The starting design is a 91-residue helical minibinder that sits with its second and third helices against its target, an acyl carrier protein from Streptomyces. All structures and binding outcomes described here are computed, not measured.

Target: MPDTYDTVRSVLTGVFRVPEDEIRPRRTLEELDLDSLALTELVLVLHERFGVRIGNEDLSRGTTLAQVSDHLDVLLADGTGTVAPS

Starting design: SMLERIRRSLDETGRELRRAQREARREGASPAIVEALAEIGWLLDLLRRQLEFLVAAERAARRAGSPAALAEVRRKAEQLRGMVERLHALL

The predicted pose of the binder on its target:
């Protein structure tokens, strides 16, 4: 099963056409040449994949790919999942 | 222009969203439908913000007389147009 980092990597290669050899956990979104429009599309894609609402301000140009994955992990663990079905 | 067409598409999508939300309220739609419509609204606001950036960028590129900057605006506008169409299709 893919973890959040692997999913982010897949989105970057598939949707944004980022070369796989440029994808490393410490790379920033700016270093991958993603501008504000691309960041907005990333928010849309991540919302579709994980059901989380990430504001544009939560993903900035200085955000690393590891930080994106960590942010998603926090949102998924903390988010709306605090209510358990009986 | 392309940016003007994108603005019209966003406005049309906004009108359709508001209509759908009114119908959902009137008919007592399920919580899932109400939530989905709210999500579309949130995404629509993000796309409107990006349109504003592109309008400003187009103005700056024209003042600079830069064909390269104008080409960049056109490329980004095509990207935004696709995202608007995708969002509109959810309605």
């Amino acid at each position: 099963m893919p973890d959040t980092y692997d999913t982010v990597r897949s989105v970057l290669t598939g949707v944004f056409r980022v070369p796989e050899d440029e994808i490393r956990p410490r790379r920033t979104l700016e270093e991958l040449d993603l501008d504000s429009l691309a960041l907005t599309e990333l928010v849309l894609v991540l919302h579709e994949r994980f059901g989380v609402r990430i504001g544009n301000e939560d993903l900035s140009r200085g955000t690393t790919l590891a930080q994106v994955s960590d942010h998603l992990d926090v949102l998924l663990a903390d988010g709306t999942g605090t209510v358990a079905p009986s | 222009s392309m940016l003007e067409r994108i603005r019209r598409s966003l406005d049309e999508t906004g009108r359709e969203l508001r209509r759908a939300q009114r119908e959902a309220r009137r008919e007592g739609a399920s919580p899932a439908i109400v939530e989905a419509l709210a999500e579309i609204g949130w995404l629509l606001d993000l796309l409107r913000r990006q349109l504003e950036f592109l309008v400003a960028a187009e103005r700056a590129a024209r003042r600079a007389g830069s064909p390269a900057a104008l080409a960049e605006v056109r490329r980004k506008a095509e990207q935004l147009r696709g995202m608007v169409e995708r969002l509109h299709a959810l309605l």

On binder helix 2, E39 and W42 lie against target H47 and R53, L43 meets target L44, and Q50 hydrogen-bonds to target S36, T40 and the backbone of L37. On helix 3, K76, Q79, L80 and M83 surround target L37, while K76, Q79 and R86 pair with the target's acidic D35, E41 and E48, respectively. Each round makes one substitution in the template, meaning the best design so far.

## Round 1: R86N

Problem: Binder R86, on helix 3, forms a salt bridge with target E48. What happens with asparagine in its place?

Solution: R86N is predicted to bind worse, and the template stays. Asparagine is shorter and neutral, so loss of the salt bridge is a likely cause, although the variant cannot be placed reliably on the target.

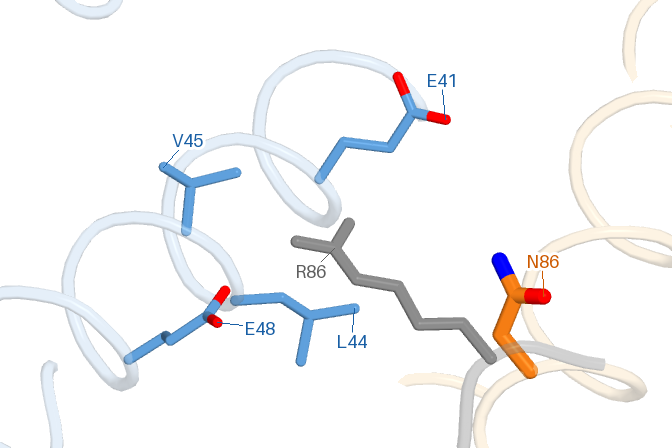
R86N near target E41, L44, V45 and E48, with the old side chain in gray, the new one in orange and target residues in blue. Throughout, dashed lines are the polar contacts of just the one model drawn; only those that persist from model to model count as bonds in the text.

## Round 2: R49H

Problem: Binder R49, on helix 2, grazes target N56. How does histidine compare?

Solution: R49H scores level with the template and is not kept. Histidine makes no lasting contact, but arginine has little to lose. Elsewhere, binder L46 gains contact with target T40, and binder Q50 loses its hydrogen bond to the target L37 backbone.

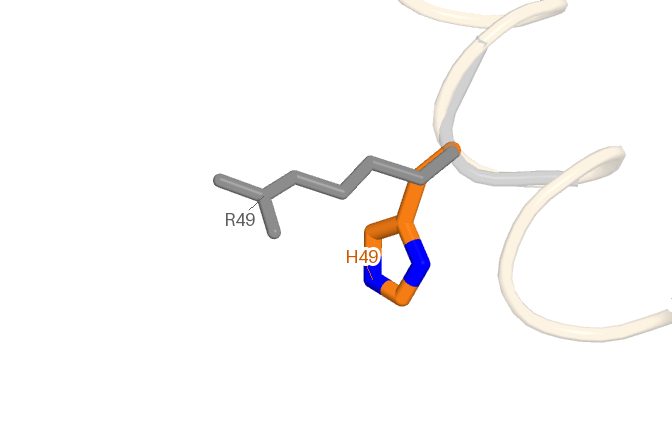
R49H, with the old binder overlaid on the new pose and no target residue near enough to draw.

## Round 3: L47F

Problem: Binder L47, on helix 2, only just reaches target T40. What does phenylalanine do here?

Solution: L47F outperforms the template in silico and is carried forward. The ring rests against target T40 and L44, suggesting that a larger hydrophobic group covers surface that leucine leaves open.

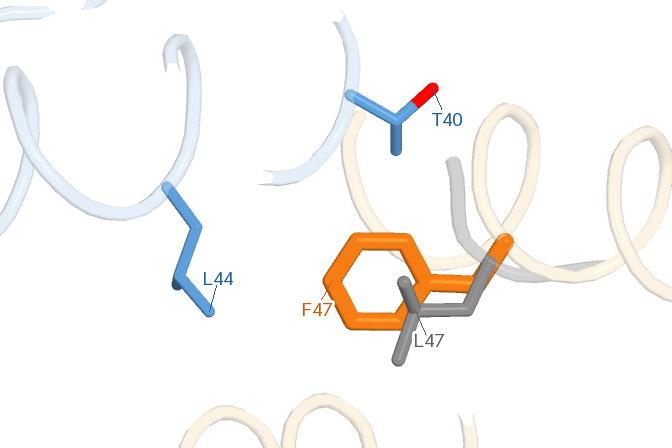
L47F beside target T40 and L44.

## Round 4: R86L

Problem: In this template, binder R86 forms salt bridges with target E41 and E48 and leans on L44. Can leucine take over?

Solution: R86L scores far below the template and is dropped. The variant has no dependable modelled position, so the reason is an inference: leucine might suit target L44, but it offers no charge to either glutamate.

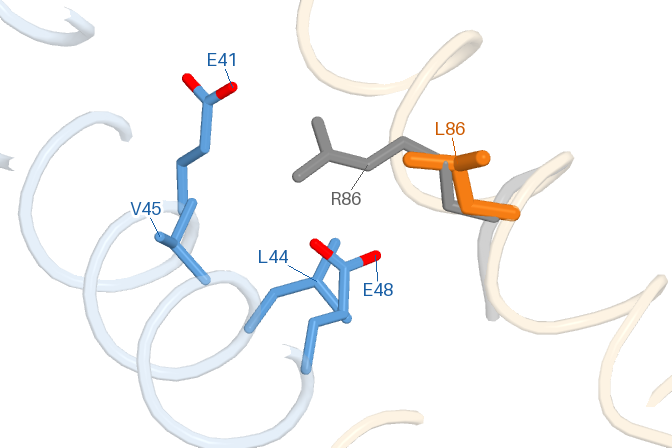
R86L overlaid on the earlier design's pose, with target E41, L44, V45 and E48.

## Round 5: E39F

Problem: Binder E39, on helix 2, lies against target H47 and R53 and hydrogen-bonds to H47. What follows from exchanging it for phenylalanine?

Solution: E39F is superior by the score and becomes the template. F39 gives up the hydrogen bond but keeps both neighbours, whose flat side-chain groups plausibly suit an aromatic ring. Other contacts shift too: binder L46 gains target T40, while binder W42, L43 and F47 lose target R53, H47 and L44, respectively.

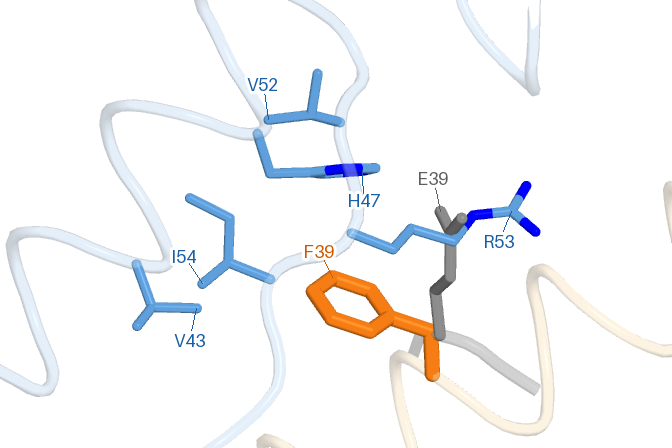
E39F among target V43, H47, V52, R53 and I54.

## Round 6: L46K

Problem: Binder L46, on helix 2, rests on target T40. How does lysine fare?

Solution: L46K is predicted to bind about equally well, so leucine stays. Lysine contacts target N56 instead and hydrogen-bonds to it, while binder W42 loses target I54. The gains and losses may roughly cancel.

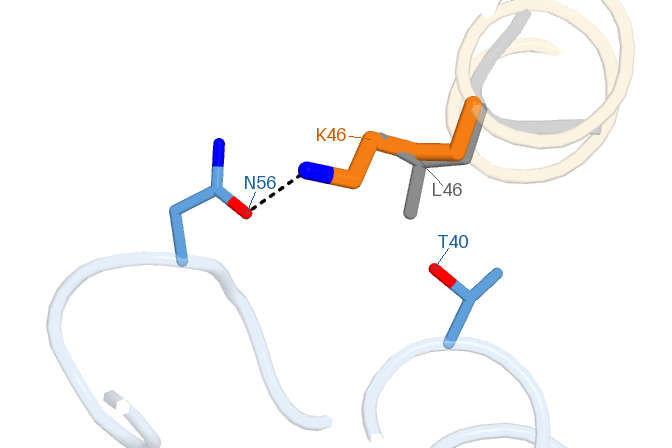
L46K with target T40 and N56.

## Round 7: Q79G

Problem: Binder Q79, on helix 3, touches target L37 and hydrogen-bonds to E41. What is the effect of glycine?

Solution: Q79G underperforms in silico and is set aside. Both interactions vanish with the side chain, and binder M83 loses contact with target T40. Glycine also tends to destabilize helices, which may add to the cost.

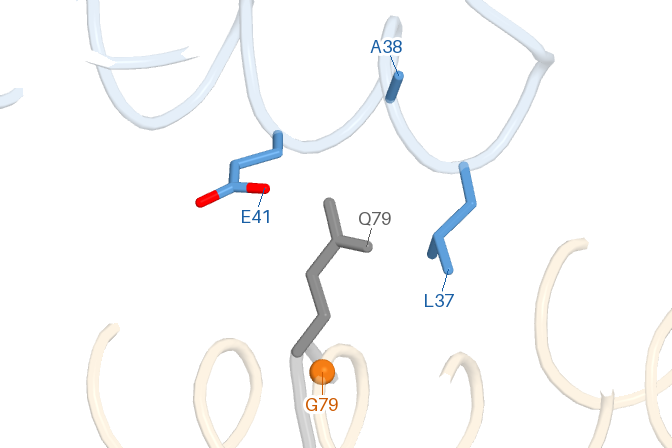
Q79G near target L37, A38 and E41.

## Round 8: K76Y

Problem: Binder K76, on helix 3, forms a salt bridge with target D35 and lies along L37. How does tyrosine compare?

Solution: K76Y is predicted to bind far worse, and lysine remains. Tyrosine still touches target L37 and hydrogen-bonds to D35, but the charge pairing is gone. Binder Q50 also loses its bond to the target L37 backbone, and binder L80 and M83 lose target L37 and T40, respectively. The neutral, bulky ring seems to disturb the surrounding fit.

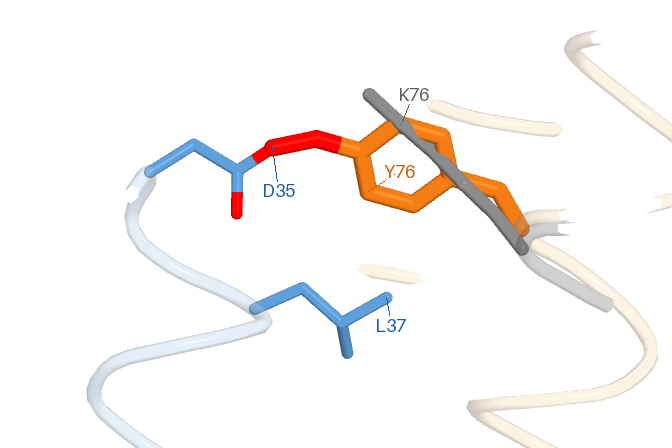
K76Y beside target D35 and L37.

## Round 9: Q50T

Problem: Binder Q50, on helix 2, hydrogen-bonds to target S36 and the L37 backbone. What happens with threonine, another polar residue?

Solution: Q50T is far inferior by the score and is not adopted. Threonine makes neither bond and merely brushes target L37, probably because it is too short. Binder W42 and L80 also lose their contacts with target I54 and L37, respectively.

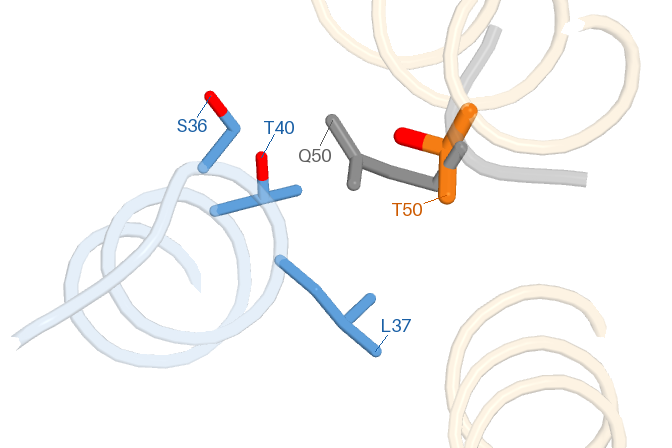
Q50T with target S36, L37 and T40.

## Round 10: Q79K

Problem: Binder Q79 hydrogen-bonds to the acidic target E41. Does a positively charged lysine change the prediction?

Solution: Q79K scores about the same as the template, which keeps glutamine. Lysine preserves the contact with target L37 and forms a salt bridge with E41. Together with the glycine result, this suggests that the position needs a long side chain with a polar tip, charged or not.

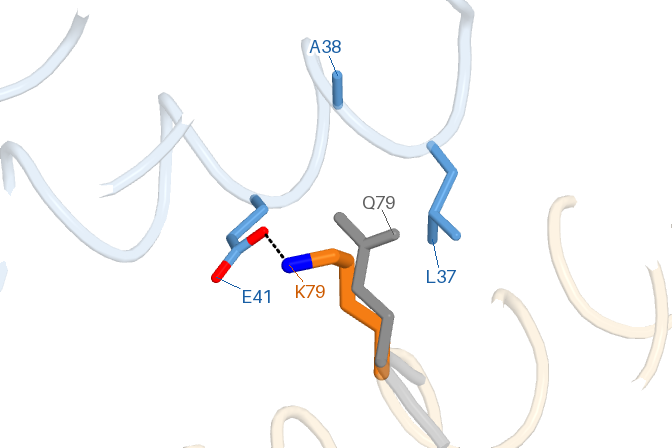
Q79K near target L37, A38 and E41.

## Round 11: Q50L

Problem: Leucine is close to glutamine in size but nonpolar. How does it do at binder position 50?

Solution: Q50L scores below the template and is discarded. Leucine fits against target S36, L37 and T40, but its side chain cannot hydrogen-bond. The penalty is smaller than threonine's, which suggests that filling the space and making the bonds both contribute.

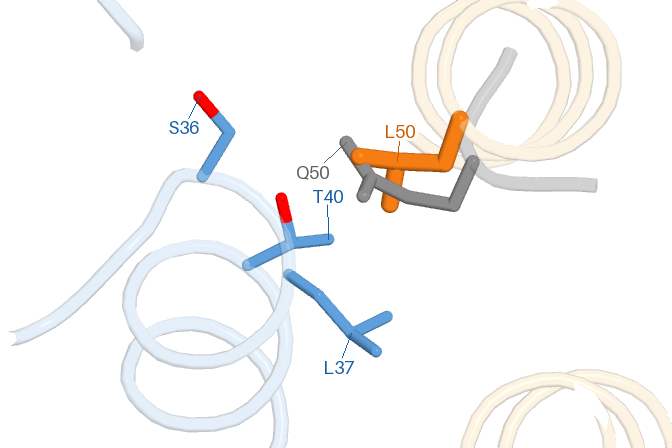
Q50L with target S36, L37 and T40.

## Round 12: F39K

Problem: Binder F39 sits against target H47 and R53. What does lysine do there?

Solution: F39K is predicted to bind worse, so phenylalanine stays. Lysine reaches the same neighbours, while binder L46 loses target T40. A positive charge near target R53 may be unfavorable, but glutamate also trails phenylalanine here, so the ring itself probably matters.

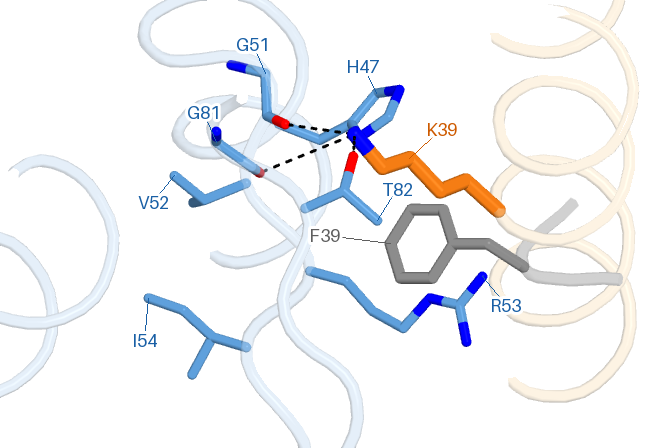
F39K with nearby target residues, including H47, V52, R53 and I54.

## Round 13: F53W

Problem: Binder F53, on helix 2, has a glancing contact with target S36. Does a larger ring make a difference?

Solution: F53W performs on a par with the template in silico and is not kept. Tryptophan finds no consistent partner on the target, which fits a position at the margin of the interface.

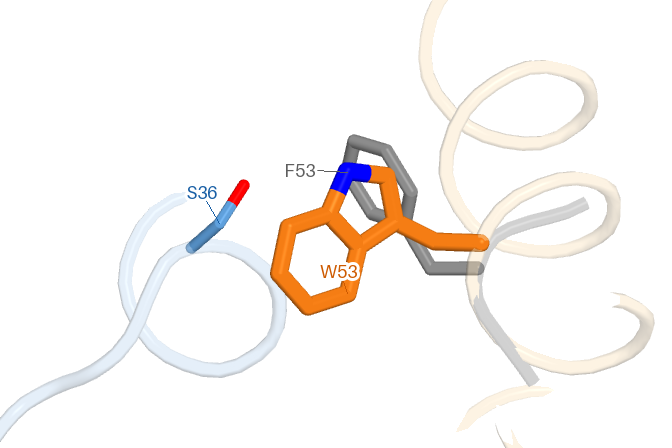
F53W near target S36.

## Round 14: A32K

Problem: Binder A32, on helix 2, skims target R53. What is the effect of lysine?

Solution: A32K leaves predicted binding essentially unchanged, and alanine remains. Lysine's contact with target R53 is just as faint, so the like charges probably stay too far apart to matter.

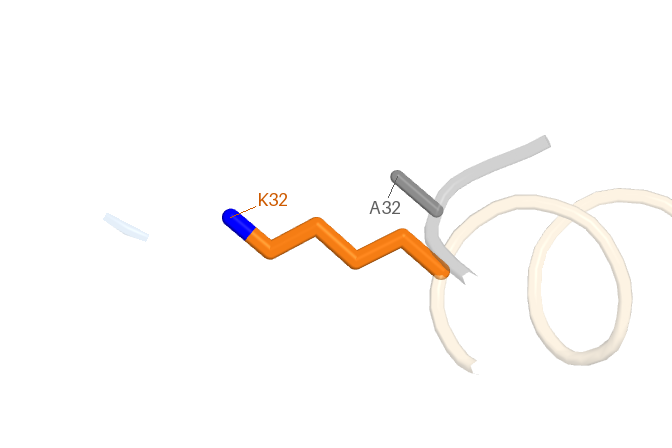
A32K, with no target residue near enough to draw.

## Round 15: A89R

Problem: Binder A89 lies about a turn from R86 on helix 3 and has no regular contact with the target. What does arginine do here?

Solution: A89R roughly ties with the template and is left out. Arginine does not engage the target either, suggesting that extra positive charge does little without a partner in reach.

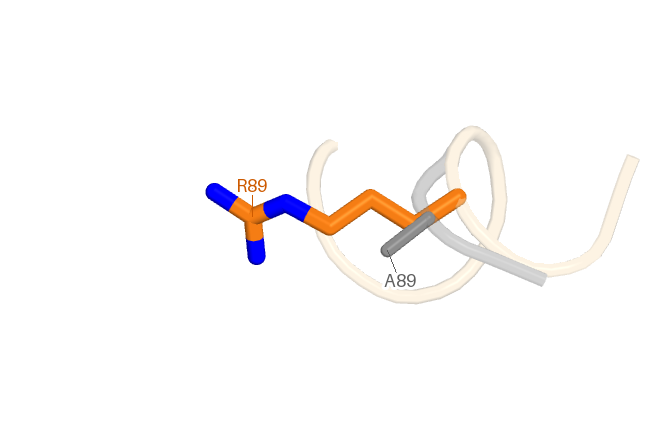
A89R, with no target residue within drawing distance.

## Round 16: R86F

Problem: Binder R86 contacts the hydrophobic target L44 as well as E41 and E48. How does phenylalanine fare in that setting?

Solution: R86F underperforms by a wide margin in silico, and arginine stays. No trustworthy placement emerges, so the new contacts are unknown. Asparagine, leucine and phenylalanine all lack arginine's positive charge and reach, the likeliest explanation for their shared decline.

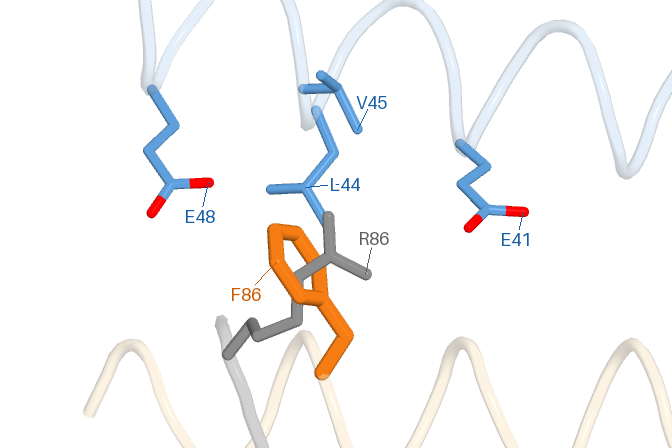
R86F near target E41, L44, V45 and E48.

## Round 17: W42Q

Problem: Binder W42, on helix 2, covers target V43 and the loop residues I54, G55 and N56. What happens with the smaller, polar glutamine?

Solution: W42Q is predicted to bind better and enters the template. Glutamine gives up target V43 and G55 but hydrogen-bonds to N56 and the I54 backbone, and binder L46 gains contact with target N56. This loop appears to reward hydrogen-bonding partners more than bulk.

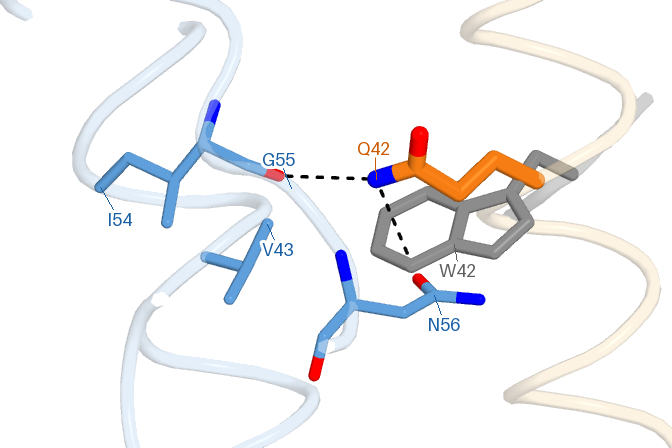
W42Q beside target V43, I54, G55 and N56.

## The resulting design

The best design of the series carries L47F, E39F and W42Q. It scores far above the starting design, and its interface is predicted with confidence.

Final design: SMLERIRRSLDETGRELRRAQREARREGASPAIVEALAFIGQLLDLFRRQLEFLVAAERAARRAGSPAALAEVRRKAEQLRGMVERLHALL

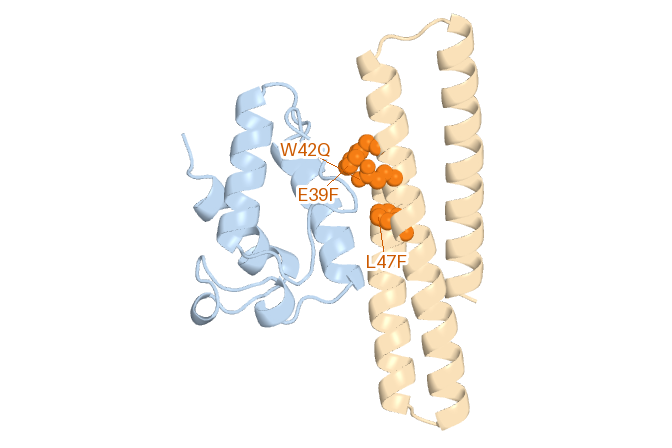
The final complex, with the target in pale blue, the binder in pale orange and the side chains that differ from the start as orange spheres.

## What this target wants

On binder helix 3, the predictions favor long, positively charged side chains facing the target's acids: K76 for D35, and R86 for E41 and E48. Binder position 79 accepts glutamine or lysine, either of which reaches target L37 and E41. Binder L80 and M83 add hydrophobic cover for target L37, and binder L90 meets target H47, though these positions are not varied.

On helix 2, the predictions favor phenylalanine at 39, against target H47 and R53, and at 47, against target T40. They favor glutamine where the target offers backbone hydrogen bonds with a polar neighbour: at 50 for target L37 and S36, and at 42 for target I54 and N56.

The substitutions tried at binder positions 32, 46, 49, 53 and 89 make little computed difference. What the predictions advise against is removing the charge at 76 or 86, putting a short or nonpolar residue at 50, stripping the side chain from 79, or exchanging the ring at 39 for a charged group.